Shaping a minibinder for a bacterial response regulator

The target is a response regulator from the Bacteroidota/Chlorobiota group, possibly a single domain of the full protein. Its binding site combines a helical surface with neighboring loops, and mixes hydrophobic side chains with charged ones.

Target sequence: MKRIIEKYKYNNVLLIDDNELDNFINEKIVEAQFYARNIHVRTNGKSALEFINNLIISDGSMNSTFPEVIFVDLNMPIMNGFEFIELFKKINDPKLYVCKIVILTSSISNSDKVKAEKMGGGIIFVNKPLTNEILNKL

Starting minibinder, 64 residues: SKKERMKEVIEVLEEIIKNRKLPKEERKTLEALREFLAKNYDEFSEEELEYILKKLKKVLKKLQ

Here is the predicted structure of the unmutated complex.
């Protein structure tokens, strides 16, 4: 049997999107590229923040589940992507400082792109679909 | 069979992509999905393709 040793770029990534098909496809793309060992999926910004806050509260056990990259869609109910990013940045926990924020969205709005650029912090704006080429750059 | 499921997925995708009611942004996403599925056929099980097919049929129904 031929053994392949897989080398993941990241240990944990988080996908935040209310579109179930997009989440499924993006997860498969991330899996196929060995981009992340563990892939966490949430369907809205509020649920994603709760997930992150729970990781912070339980930090005395295993911190290996903190996401190193977050892919977040803009157009979500309850809490949109911009609102999520603003609240995420306010957490201000050292364990999250290395986290890369990637906006992954269908929006072709120039105002959305400008708004993302004005948020600073190295936020990356990417239009759907997530592709192998895009993952290779992140 | 996995071949038959993939054929069905592609057929439904093509029908959605051709629909004039589909927003431009979503069309580009679905066109890329078609290309991804064709390129990564071996990464999907028949069950996963059935899941994709089910979701795509819902999209098509909403466009009617």

All structures and effects on binding here are computed, and none has been tested by experiment.

At the start, the binder's second helix lies against target Ile25, Ile29, Ser106, Ile108 and Pro129. The loop that follows meets target Lys28, and the third helix covers target Glu20, Leu21, Phe24, Ile25 and Lys28. Each candidate is made from the best design so far, called the reference, and compared with it.

Does changing binder alanine 32 to phenylalanine, in the second helix, improve affinity? Yes, predicted affinity improves. Alanine touches only target Pro129, whereas the ring also reaches target Ile25, Ile29 and Thr131. It probably fills a largely hydrophobic space between the target's helix and loop, although nearby contacts shift as well. This candidate becomes the reference.

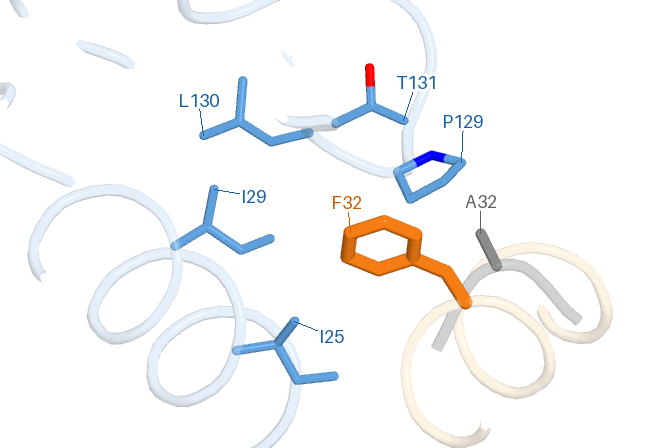
Binder alanine 32 (gray) to phenylalanine (orange), with target Ile25, Ile29, Pro129, Leu130 and Thr131 in blue. Throughout, dashed lines are the polar contacts of just the one model drawn; the description keeps to bonds found in a majority of the models.

Might changing asparagine 40 to tyrosine, in the binder's loop, make binding poorer? No, predicted binding is similar. Asparagine has no steady partner, while tyrosine rests against target Ala32 and hydrogen-bonds to target Gln33. Elsewhere, binder Leu33 loses touch with target Leu21. The added contacts bring no clear net gain, so the reference stays.

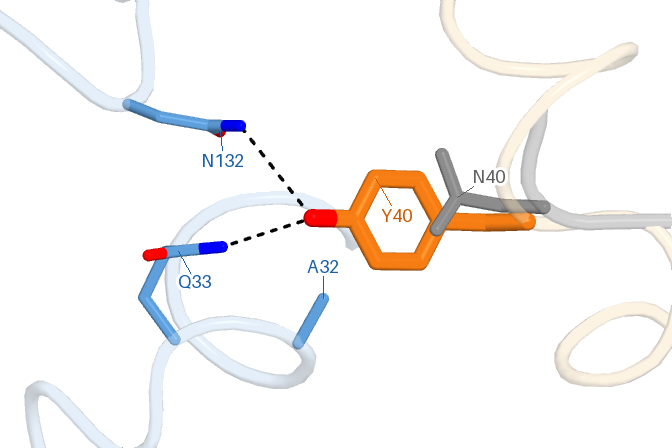
Binder asparagine 40 to tyrosine, with target Ala32, Gln33 and Asn132.

Is valine 59 to isoleucine, in the binder's third helix, likely to harm binding? No, it is predicted to be neutral. Valine makes no lasting contact, and the slightly longer isoleucine only grazes target Leu21. The position seems too peripheral for an extra carbon to matter, and valine remains.

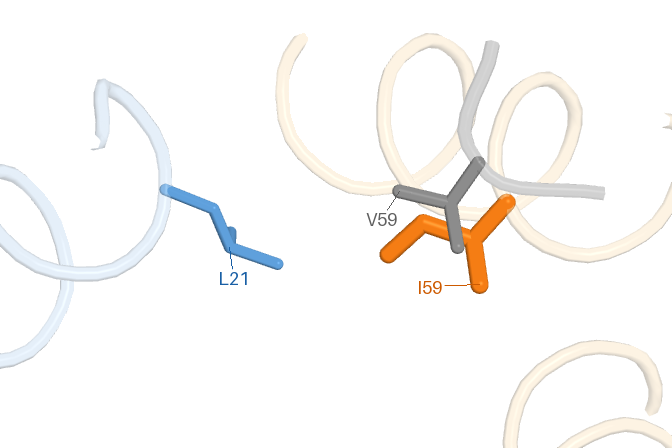
Binder valine 59 to isoleucine, with target Leu21.

Does isoleucine 52 to phenylalanine, in the binder's third helix, give a stronger binder, a weaker one or no change? A much weaker binder is predicted. Isoleucine sits against target Phe24, and the ring adds target Leu21 and Ile25. However, binder Phe32 loses target Ile25, and binder Leu33 loses target Leu21. The bulkier residue may gain its contacts by displacing its neighbors, and it is not kept.

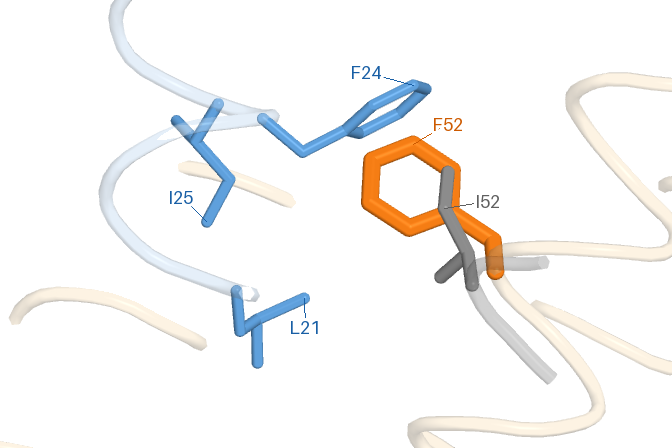
Binder isoleucine 52 to phenylalanine, with target Leu21, Phe24 and Ile25.

Does affinity improve with glutamate 25 to aspartate in the binder's second helix, plus glutamate 48 to aspartate and lysine 55 to glutamate in its third? No, predicted affinity drops. Binder Asp25 stays against target Ser106 and adds a hydrogen bond, while binder Asp48 preserves the salt bridge to target Lys28. Position 55, though, trades a salt bridge with target Glu20 for a negative charge beside that acid. Repulsion is a plausible cause, but the substitutions are not tested separately, and other contacts also vanish, including the backbone hydrogen bond from binder Glu43 to target Lys28. The reference stands.

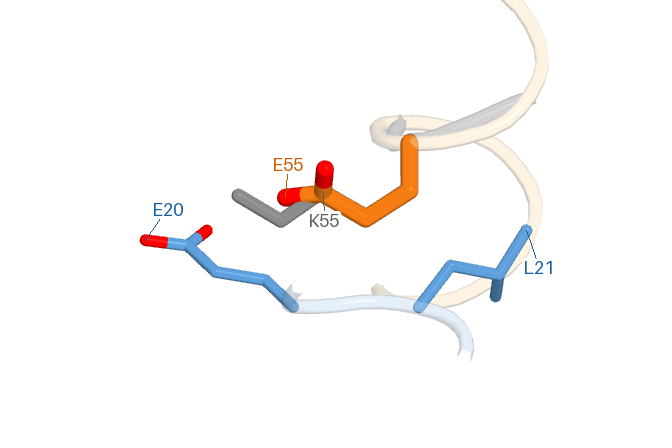
Binder lysine 55 to glutamate, with target Glu20 and Leu21.

Might binding be poorer with phenylalanine 32 to histidine in the binder's second helix, together with tyrosine 51 to arginine and leucine 56 to tryptophan in its third? Yes, far poorer binding is expected. In the reference, Phe32 spans the target's helix and loop, Tyr51 lies on target Phe24, and Leu56 brushes target Leu21. The candidate cannot be placed reliably on the target, so its contacts are unknown. Added polarity at 32 and 51 and added bulk at 56 could each contribute. None is retained.

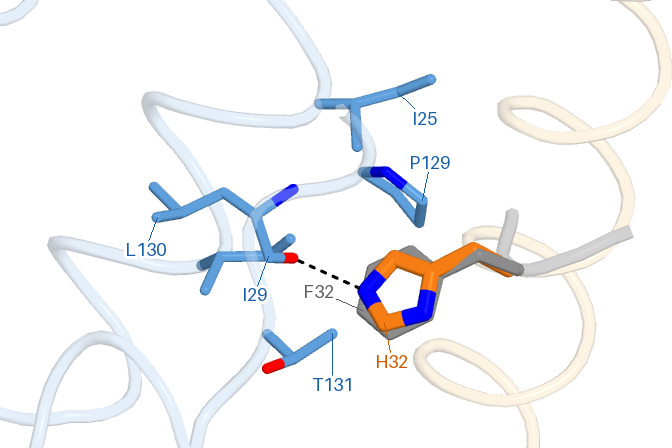
Binder phenylalanine 32 to histidine, with target Ile25, Ile29, Pro129, Leu130 and Thr131.

Is leucine 30 to phenylalanine, in the binder's second helix, likely to be harmful? No, the modeled effect on binding is neutral. Either side chain only skims target Leu21, so the ring appears to find no new surface to cover. A few packing contacts elsewhere disappear without evident cost, and leucine stays.

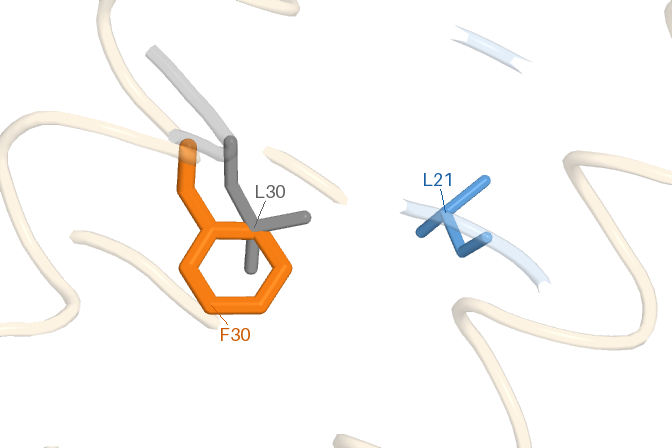
Binder leucine 30 to phenylalanine, with target Leu21.

Is binding stronger, weaker or unchanged with phenylalanine 44 to tyrosine in the binder's loop and glutamate 48 to lysine in its third helix? It is predicted to be far weaker. Both original residues contact target Phe24 and Lys28, with Glu48 forming a salt bridge to the lysine. No dependable arrangement emerges for the candidate. Placing a positive charge opposite target Lys28 is a reasonable suspect, though the tyrosine's hydroxyl cannot be cleared of blame. Both substitutions are dropped.

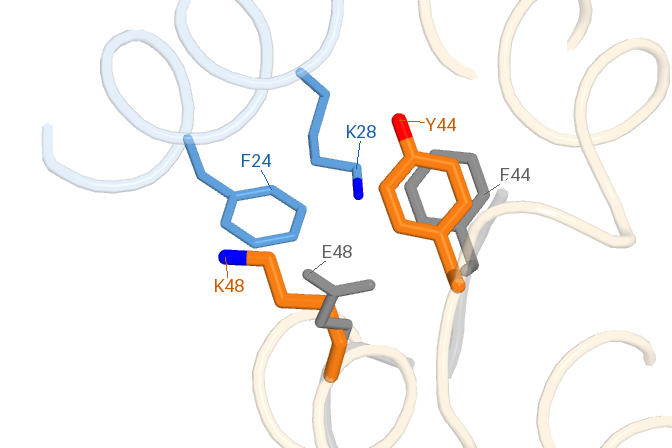
Binder glutamate 48 to lysine and phenylalanine 44 to tyrosine, overlaid on the reference pose with target Phe24 and Lys28.

Does binder glutamate 48 to proline, on its own, improve affinity? No, computed affinity falls sharply. The bound arrangement is again uncertain, but proline cannot reproduce glutamate's salt bridge to target Lys28 and may not match its packing against target Phe24. It also lacks a backbone amide hydrogen and could distort the third helix. Glutamate stays.

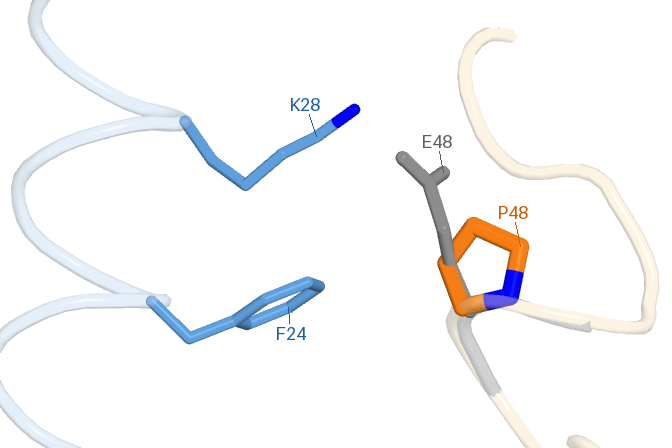
Binder glutamate 48 to proline, overlaid on the reference pose with target Phe24 and Lys28.

Might threonine 29 to isoleucine, in the binder's second helix, weaken binding? No, this candidate is expected to bind better. Threonine makes only glancing contact with target Asp22, Ile25, Lys128 and Pro129, while isoleucine settles against Lys128. Lysine has a long hydrocarbon stem beneath its charge, which may suit a nonpolar neighbor. Isoleucine joins Phe32 in the reference.

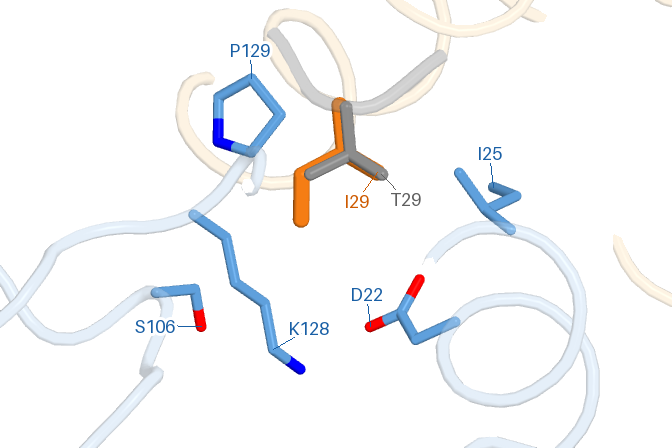
Binder threonine 29 to isoleucine, with target Asp22, Ile25, Ser106, Lys128 and Pro129.

Is changing the binder's own lysine 28 to phenylalanine, in the second helix, likely to hurt binding? Yes, it is predicted to be harmful. The ring packs against target Pro129, which lysine scarcely reaches, but binder Phe32 loses target Ile25. The new ring may disturb the fit of Phe32 a helical turn away, so the extra packing need not be a gain. Lysine is kept.

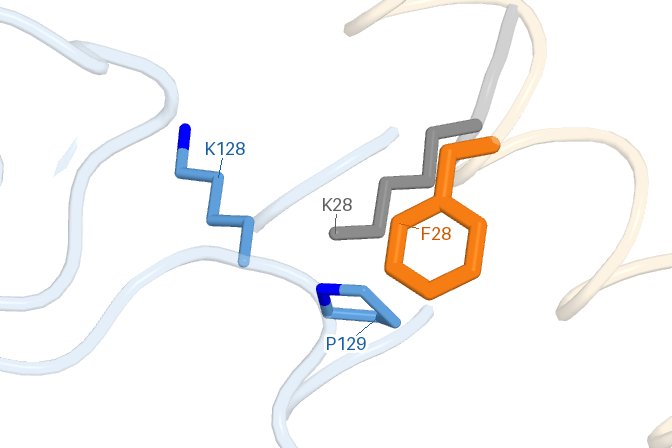
Binder lysine 28 to phenylalanine, with target Lys128 and Pro129.

Where does leucine 56 to phenylalanine, in the binder's third helix, belong: stronger, weaker or unchanged? Much weaker, according to the prediction. A light touch on target Leu21 becomes full packing, and binder Ile29 gains target Pro129. Yet binder Phe32 loses target Ile25, and binder Lys55 no longer packs against target Glu20. As at position 52, a large ring near target Leu21 may push other residues out of place. The reference is unchanged.

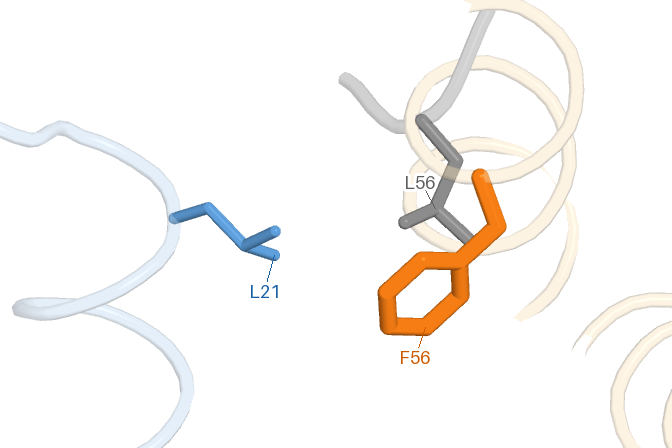
Binder leucine 56 to phenylalanine, with target Leu21.

Does phenylalanine 36 to histidine, in the binder's second helix, raise affinity? No, predicted affinity drops steeply. Phenylalanine lies against target Lys28 and Ile29, and histidine keeps only Ile29. That modest difference hardly explains so large a fall, and the cost may come from burying a polar ring against a hydrophobic surface. Histidine is not carried forward.

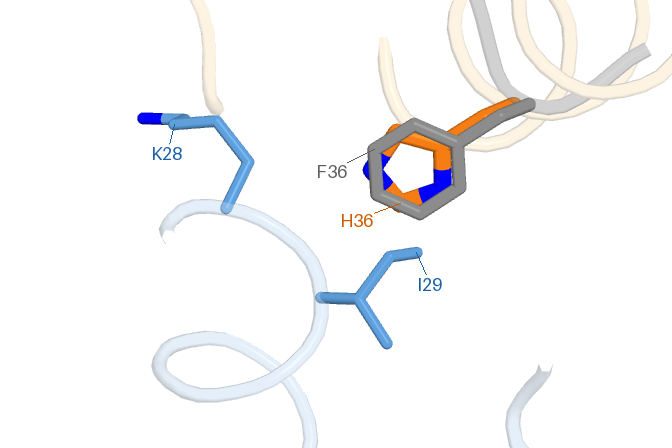
Binder phenylalanine 36 to histidine, with target Lys28 and Ile29.

Might glutamate 26 to arginine in the binder's second helix, paired with tyrosine 51 to phenylalanine in its third, give poorer binding? No, better binding is expected. Glutamate has no steady contact, whereas arginine forms a salt bridge with target Asp22, despite lying near the positive target Lys128. Binder Phe51 keeps the packing against target Phe24 and adds target Glu20. Either substitution or both could account for the gain, and both enter the reference.

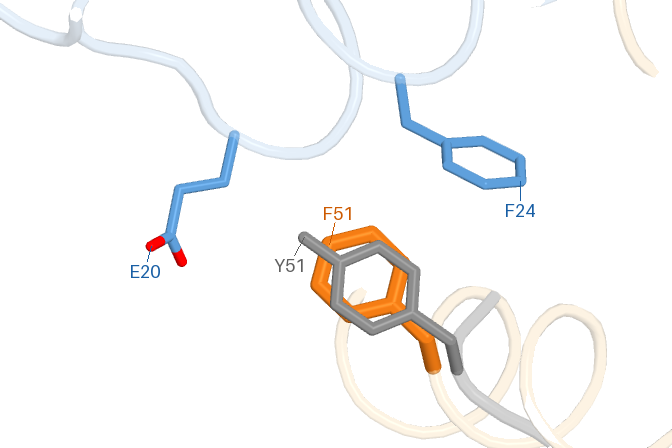
Binder tyrosine 51 to phenylalanine, with target Glu20 and Phe24.

Is it likely to harm binding if phenylalanine 36 to leucine, in the binder's second helix, accompanies asparagine 40 to tyrosine and glutamate 43 to leucine in its loop? No, the combination is predicted to be beneficial. Binder Leu36 keeps target Ile29 but gives up target Lys28 and Ala32. Binder Leu43 retains the backbone hydrogen bond to target Lys28 and now packs against that residue, Glu31 and Ala32. Binder Tyr40 again meets target Ala32 and Gln33, and binder Phe32 gains target Leu130. The loop may take over surface that the smaller, still nonpolar Leu36 vacates. Tyr40 alone is neutral in an earlier reference, and no single substitution can be credited here. All three are adopted.

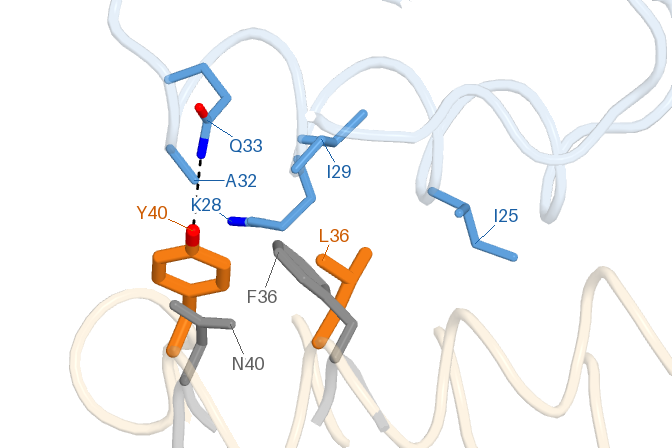
Binder phenylalanine 36 to leucine and asparagine 40 to tyrosine, with target Ile25, Lys28, Ile29, Ala32 and Gln33.

Do glutamate 25 to asparagine, isoleucine 29 to phenylalanine and leucine 30 to isoleucine, all in the binder's second helix, make it stronger, weaker or no different? A weaker binder is predicted. Binder Asn25 stays against target Ser106 and adds a hydrogen bond to its backbone, while Ile30 loses a faint contact with target Leu21. Binder Phe29 keeps target Pro129 but leaves Lys128 for Leu21, Asp22 and Ile25. Despite some gains elsewhere, binder Phe32 loses target Ile25 and Leu130. Competition between the rings is possible, though the cause is not isolated. The reference holds.

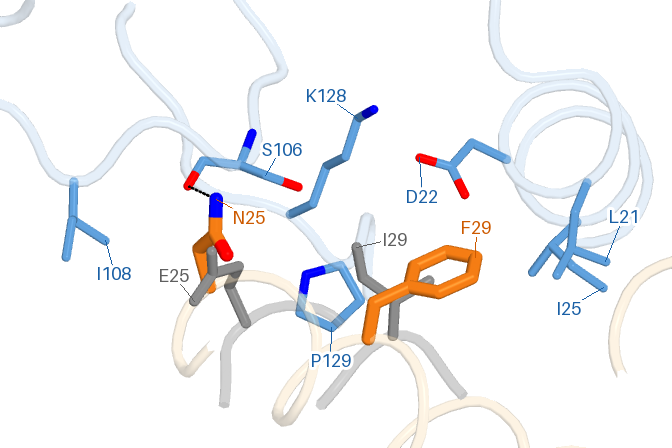
Binder isoleucine 29 to phenylalanine and glutamate 25 to asparagine, with target residues including Leu21, Asp22, Ile25, Ser106, Lys128 and Pro129.

The best design overall carries Arg26, Ile29, Phe32, Leu36, Tyr40, Leu43 and Phe51. It is predicted to bind far better than the start, and its interface is modeled with confidence.

Final sequence: SKKERMKEVIEVLEEIIKNRKLPKERRKILEFLRELLAKYYDLFSEEELEFILKKLKKVLKKLQ

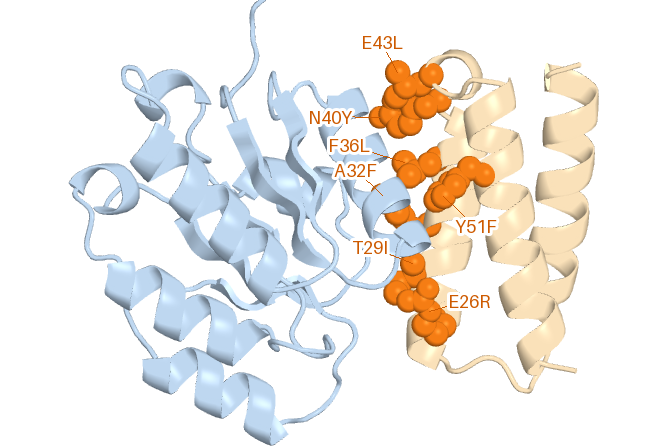
The final complex, with the target in pale blue, the binder in pale orange and side chains that differ from the start as orange spheres.

For this target, the predictions favor a hydrophobic face on the binder's second helix. The clearest evidence supports phenylalanine at 32, bridging target Ile25, Ile29 and the Pro129 loop, and isoleucine at 29 against target Lys128. Position 36 appears to need a nonpolar side chain, though not necessarily a ring. Binder Phe44, Phe51 and Ile52 supply the hydrophobic cover for target Phe24.

Around that core, the predictions favor complementary charges: binder Glu48 opposite target Lys28, binder Lys55 opposite target Glu20, and binder Arg26 opposite target Asp22. Binder Tyr40 and Leu43 extend the interface toward target Ala32. Support for these surrounding features comes mostly from combined substitutions. The predictions argue against histidine at 36, proline at 48 and phenylalanine at 28, 52 or 56, and less directly against reversing the charge at 48 or 55. Extra bulk seems to pay where it fills open space while leaving neighboring contacts in place.